# Side-chain swaps in a minibinder against a cyclin-dependent kinases regulatory subunit

The target is the cyclin-dependent kinases regulatory subunit from Panpulmonata.

Target sequence: MLDGKKAECRGKKIINKFTEEEMSSLQKQIYYSDKYTDDEYEYRHVLLPKEIAKLVPKTHLMSETEWRSIGVQQSHGWVHYMRHDPEPHVLLFRRKLPDK

Starting minibinder: SEEEERIAFEHVLVALHDLDYAISRRREVREILESGKGVSDEEIVALKEEFETLGRLVKALWEHLMGKLPEFSPGYRRIIYKALVELRRKFLQ

Here is the predicted structure of the unmutated complex.
Amino acid sequence: MLDGKKAECRGKKIINKFTEEEMSSLQKQIYYSDKYTDDEYEYRHVLLPKEIAKLVPKTHLMSETEWRSIGVQQSHGWVHYMRHDPEPHVLLFRRKLPDK
Amino acid sequence: SEEEERIAFEHVLVALHDLDYAISRRREVREILESGKGVSDEEIVALKEEFETLGRLVKALWEHLMGKLPEFSPGYRRIIYKALVELRRKFLQ
């Protein structure tokens, strides 16, 4: 009788071929804009270097696991909510304001 | 410093580009919705949601950039303000 295993709680990581040193260098090139708001959300855009931008899926918006796996580092709750098709290296994020 | 201000200005140029895209895409979505050609009911719902999202982005980003004007010297401020005026006119067309 095979043991059941606890459910593995993970998102899907994006596979890349960079060494730790290459990834560290590329992560330093990521630019995080100032935040801006409306009455419901705060927003931010993130600019990726070309090498990382090639990893961005063209088929779906990225989950938190996915955008962390390509090197984006920001607090929890940010949602990749819209594609910027003319400039795929620009990621558009928003997060609900805490006083909704 | 002059270097820090130049870097801040470059980041504003990126934000101005994002604003321009949002304005253009919002207009495109509106045109699709007004025409009604070749879109399913599900696509119409998604496009209406995109139109609203783009409107929120345009307003939020516009207000953010207007708020940054005082952080710049008069030369940079004039350049940024002129770009914002041109984008406002584009939005209203």
């Amino acid at each position: 009788m095979l043991d059941g295993k606890k459910a593995e709680c993970r998102g899907k990581k994006i596979i890349n071929k960079f060494t730790e040193e290459e990834m560290s260098s590329l992560q330093k090139q990521i630019y995080y804009s100032d935040k801006y708001t409306d009455d419901e959300y705060e927003y931010r855009h993130v600019l990726l270097p070309k090498e990382i931008a090639k990893l961005v899926p063209k088929t779906h918006l990225m989950s938190e696991t996915e955008w962390r796996s390509i090197g984006v580092q920001q607090s929890h709750g940010w949602v990749h909510y819209m594609r910027h098709d003319p400039e795929p290296h620009v990621l558009l994020f928003r997060r609900k304001l805490p006083d909704k | 410093s002059e270097e820090e201000e130049r870097i801040a200005f470059e980041h504003v140029l990126v934000a101005l580009h994002d604003l321009d895209y949002a304005i253009s895409r919002r207009r495109e979505v509106r045109e699709i919705l007004e025409s009604g050609k070749g879109v399913s009911d599900e696509e119409i719902v998604a496009l209406k949601e995109e139109f609203e999202t783009l409107g929120r982005l345009v307003k939020a980003l516009w207000e953010h950039l207007m708020g940054k004007l005082p952080e710049f010297s008069p030369g940079y401020r004039r350049i940024i303000y002129k770009a914002l005026v041109e984008l406002r006119r584009k939005f209203l067309q």

All structures and binding effects here are computed predictions, not laboratory measurements.

## Step 1: A60->K

For A60->K, the model expects binding to fall. A60, on the binder's second helix, rests against the target's Y43, and with lysine there the complex cannot be placed reliably. A long, charged side chain probably fits poorly where a methyl group meets an aromatic ring. The parent sequence, the best design so far, keeps alanine.

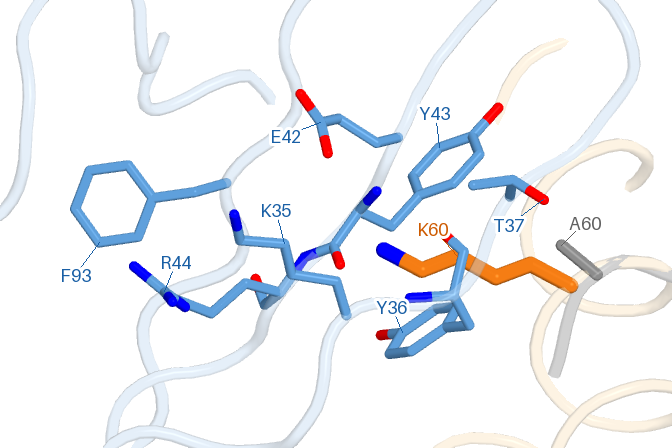
A60->K overlaid on the parent's pose near target Y36, T37 and Y43, with the old side chain gray, the new one orange and target residues blue. Here and below, any dashes link polar atoms that lie close in one sampled model; the description keeps to bonds found in a majority of the models.

## Step 2: R56->K

R56->K is a predicted impairment to binding. R56, also on the second helix, forms salt bridges with the target's acidic loop residues D38, D39 and E40. Lysine keeps the positive charge but yields no dependable bound structure. Its single amine may be unable to span the loop as arginine's broad guanidinium group does, and R56 stays.

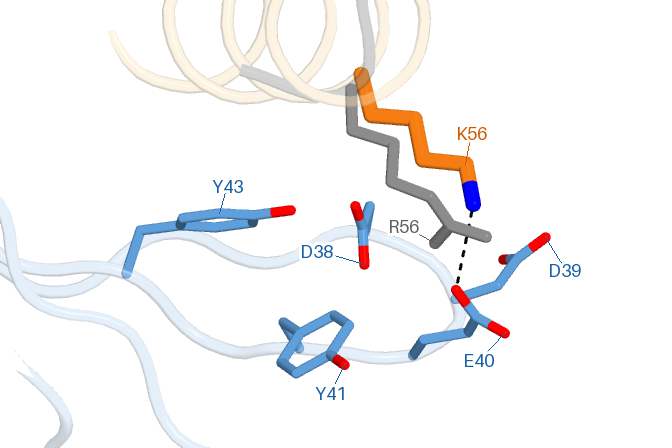
R56->K beside target D38, D39 and E40.

## Step 3: H17->R

H17->R is predicted to improve binding. On the binder's first helix, H17 lies against the target's E87 and hydrogen-bonds to it. Arginine stays in contact and makes a salt bridge, which apparently outweighs a contact lost elsewhere, between binder H64 and target D34. R17 joins the parent sequence.

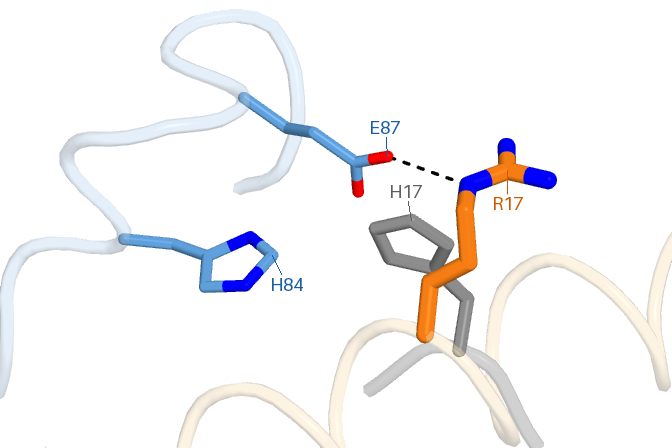
H17->R with target H84 and E87.

## Step 4: H11->R

If we introduce H11->R, the prediction is much looser binding. H11, on the first helix, leans on the target's Y31, while the arginine variant finds no convincing placement. A compact ring may suit this tyrosine better than a flexible, charged chain does. H11 is retained.

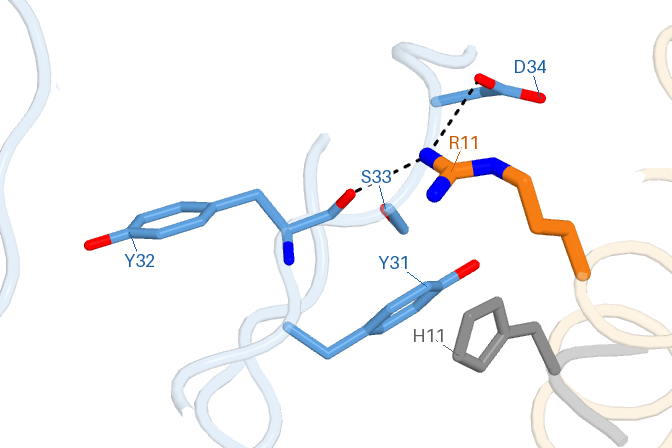
H11->R near target Y31, Y32, S33 and D34.

## Step 5: R17->N

Introduced into this binder, R17->N is a predicted setback for binding. Asparagine can hydrogen-bond to the target's E87, but it gives up arginine's packing and salt bridge. Histidine also offers a hydrogen bond and also trails arginine, which suggests that a full positive charge is what counts. The parent sequence keeps R17.

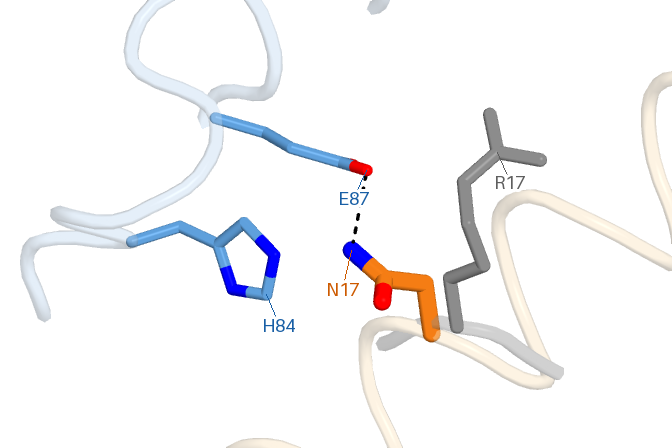
R17->N beside target H84 and E87.

## Step 6: V14->N

Judged against the parent sequence, V14->N is expected to diminish binding sharply. V14, on the first helix, makes a hydrophobic contact with L47 on a target strand. With asparagine, the bound arrangement becomes uncertain, plausibly because a polar amide gains little from shedding water to sit against leucine. The swap is dropped.

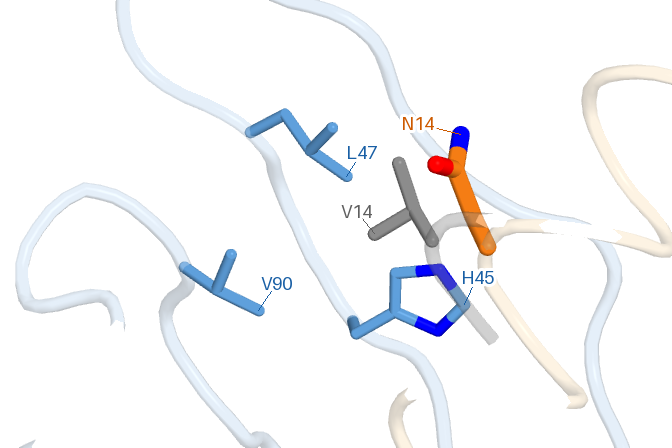
V14->N near target H45, L47 and V90.

## Step 7: H64->T

For H64->T, the model expects binding to fall steeply. H64, on the second helix, sits against the target's Y36. Short, branched threonine might fail to preserve that contact and is less at home in a helix, though the variant gives no trustworthy structure to check. H64 remains.

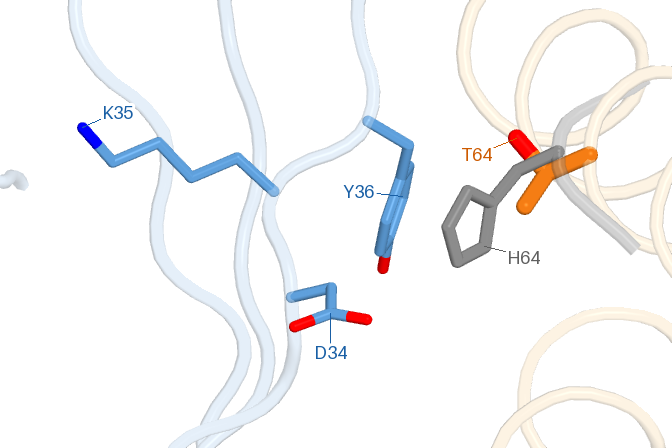
H64->T alongside target D34, K35 and Y36.

## Step 8: V14->Y

V14->Y is an expected impairment to binding. Tyrosine keeps valine's contact with the target's L47 and reaches its E87 as well. Touching more of the target need not help: the large ring may fit awkwardly, although the contacts alone do not explain the decline. Valine stays.

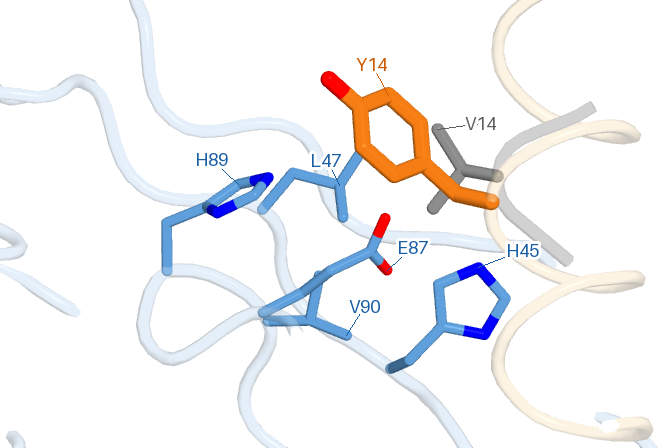
V14->Y among target H45, L47, E87 and V90.

## Step 9: H64->E

H64->E is predicted to impair binding severely. The ring that meets the target's Y36 is removed, and no reliable docking emerges. Repulsion from the target's nearby D34 is conceivable, but without dependable contacts the cause is unresolved. The parent sequence is unchanged.

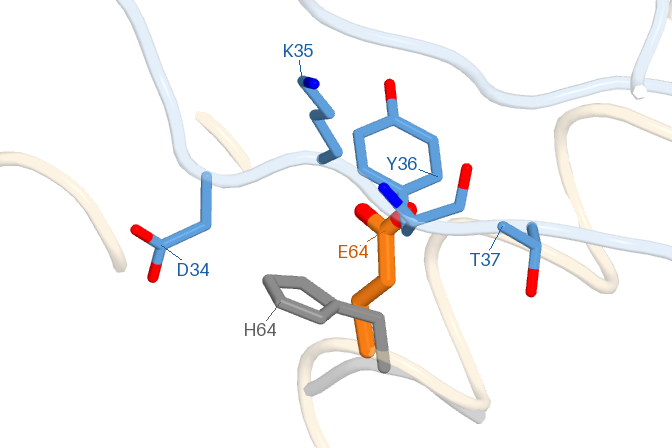
H64->E overlaid on the parent's pose near target D34, K35, Y36 and T37.

## Step 10: R56->K

If we introduce R56->K now that the parent sequence carries R17, we can expect far looser binding. Arginine's salt bridges to target D38, D39 and E40 again give way to an ill-defined complex. Seeing this in both backgrounds suggests that the loop needs arginine's shape as well as its charge. R56 is kept.

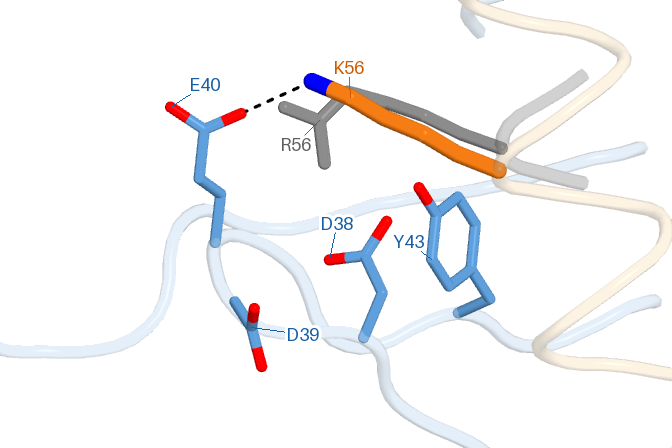
R56->K with target D38, D39, E40 and Y43.

## Step 11: H64->A

In this binder, H64->A is a large predicted setback for binding. Alanine leaves only a methyl group where histidine touches the target's Y36, and the binder's position becomes doubtful. Because alanine favors helices, lost contact seems a likelier cause in this parent sequence than a disturbed helix. Histidine stays.

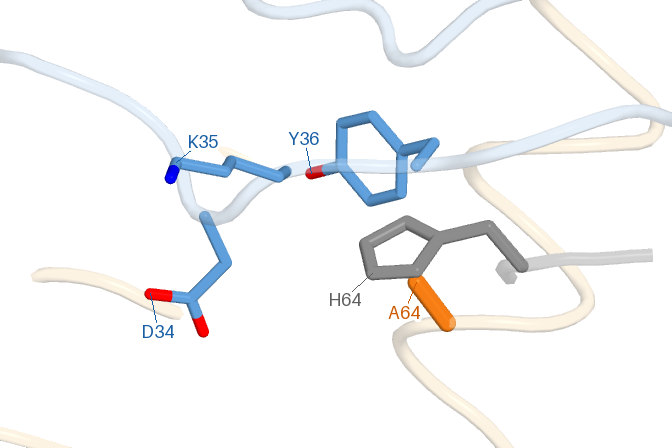
H64->A next to target D34, K35 and Y36.

## Step 12: V14->A

Compared with the parent sequence, V14->A confers diminished binding in the model. No clear bound structure results, but alanine is probably too short to reproduce valine's contact with the target's L47. The penalty is milder than for asparagine, suggesting that polarity costs more here than lost bulk. V14 is retained.

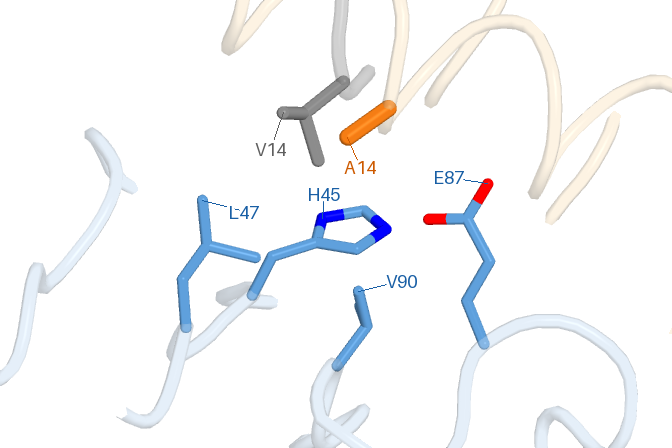
V14->A near target H45, L47 and V90.

## Step 13: E63->R

For E63->R, the model expects binding to rise. E63, on the second helix, has no lasting contact with the target, whereas arginine donates a hydrogen bond to the backbone of target T37. Reversing the charge near the target's acidic loop may help too. R63 is carried forward alongside R17.

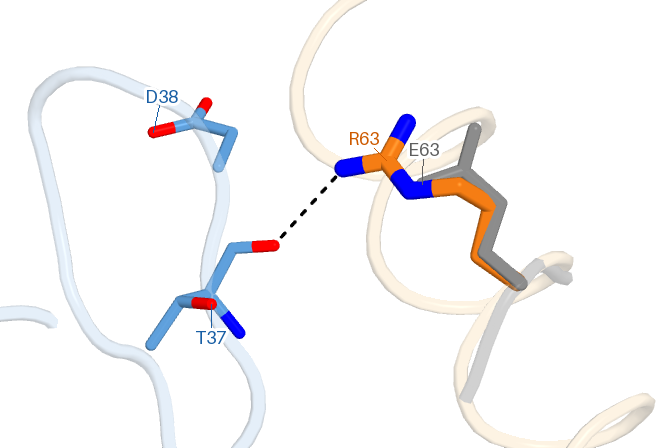
E63->R beside target T37 and D38.

## Step 14: D18->I

D18->I is a large predicted improvement in binding. In the parent sequence, D18 on the first helix touches and hydrogen-bonds to the target's H84. Isoleucine loses that bond but nestles among target H45, H84, V90 and L92. This patch likely prefers a branched hydrocarbon to a carboxylate, which is costly to bury.

Elsewhere, binder Y21 gains packing and a hydrogen bond with target D85, and binder H64 regains its contact with target D34, so the whole binder may sit more snugly. I18 enters the parent sequence.

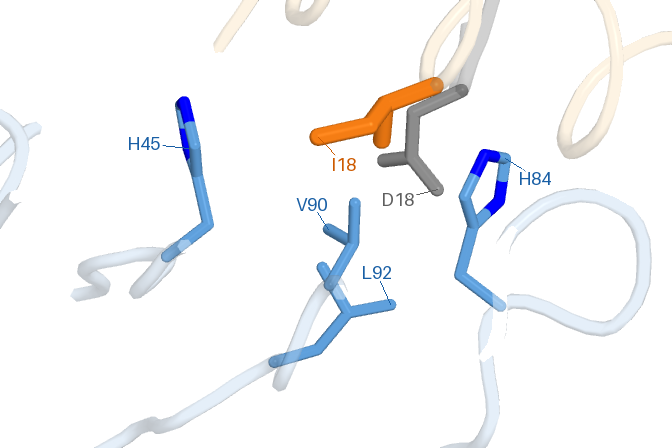
D18->I among target H45, H84, V90 and L92.

## Step 15: H11->Y

H11->Y is expected to make little difference to binding. Tyrosine preserves histidine's contact with the target's Y31 and also touches its L47, with no evident benefit. Taken with the arginine result, this suggests that either aromatic ring serves here. The parent sequence keeps H11.

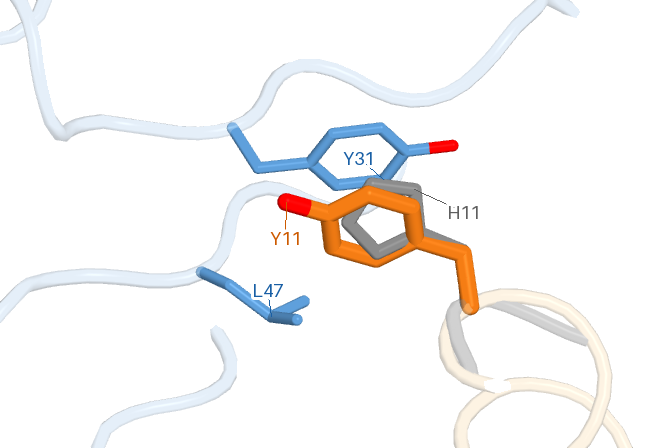
H11->Y with target Y31 and L47.

## Step 16: H64->D

If we introduce H64->D, the prediction is roughly steady binding. Histidine touches the target's D34 and Y36, while aspartate keeps only Y36. The contacts do not explain why aspartate is tolerated when threonine, glutamate and alanine fare so poorly. Those swaps were made before R63 and I18 arrived, so the improved interface may depend less on this position. H64 stays.

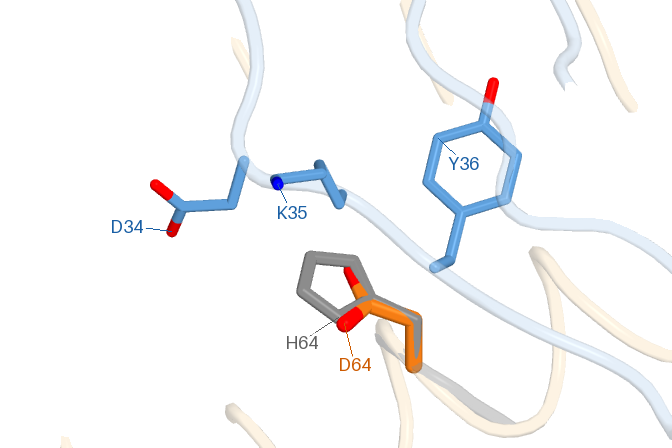
H64->D alongside target D34, K35 and Y36.

## The final design: H17->R, D18->I and E63->R

The best design carries H17->R, D18->I and E63->R. It is predicted to bind far better than the starting minibinder, and its interface is modelled with confidence.

Final sequence: SEEEERIAFEHVLVALRILDYAISRRREVREILESGKGVSDEEIVALKEEFETLGRLVKALWRHLMGKLPEFSPGYRRIIYKALVELRRKFLQ

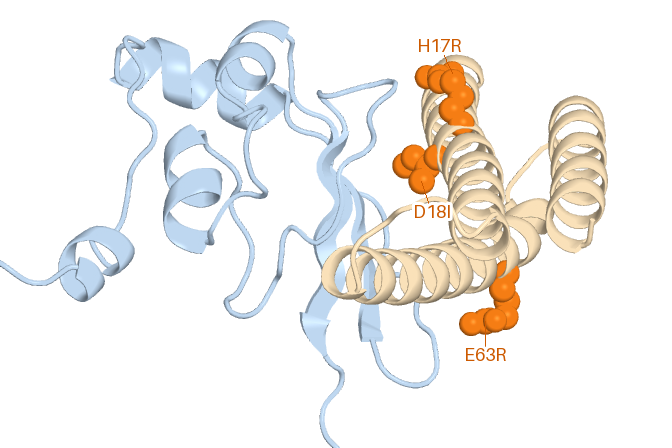
The whole final complex, with the target pale blue, the binder pale orange and the side chains that differ from the start as orange spheres.

## What this target wants from a binder

On the binder's first helix, the predictions favor branched hydrophobic side chains facing the target's strands. Isoleucine at 18, against target H45, V90, L92 and the loop residue H84, brings the largest gain, and valine at 14 suits target L47. Binder position 11 does best with an aromatic ring against target Y31.

Around the target's acidic loops, the predictions favor arginine: at binder position 17 for target E87, at 56 for target D38, D39 and E40, and at 63 for the backbone of target T37. Small alanine suits binder position 60, against target Y43. Histidine is the safest choice at binder position 64, beside target Y36, although aspartate does about as well in the final background.

In the binder, the predictions argue against aspartate at 18; asparagine, alanine or tyrosine at 14; and a mere hydrogen-bonding partner at 17. Threonine, glutamate and alanine at 64 are costly in the background where they were tried. Positive charge also needs the right place and shape, since arginine at 11 and lysine at 56 or 60 are all expected to weaken binding.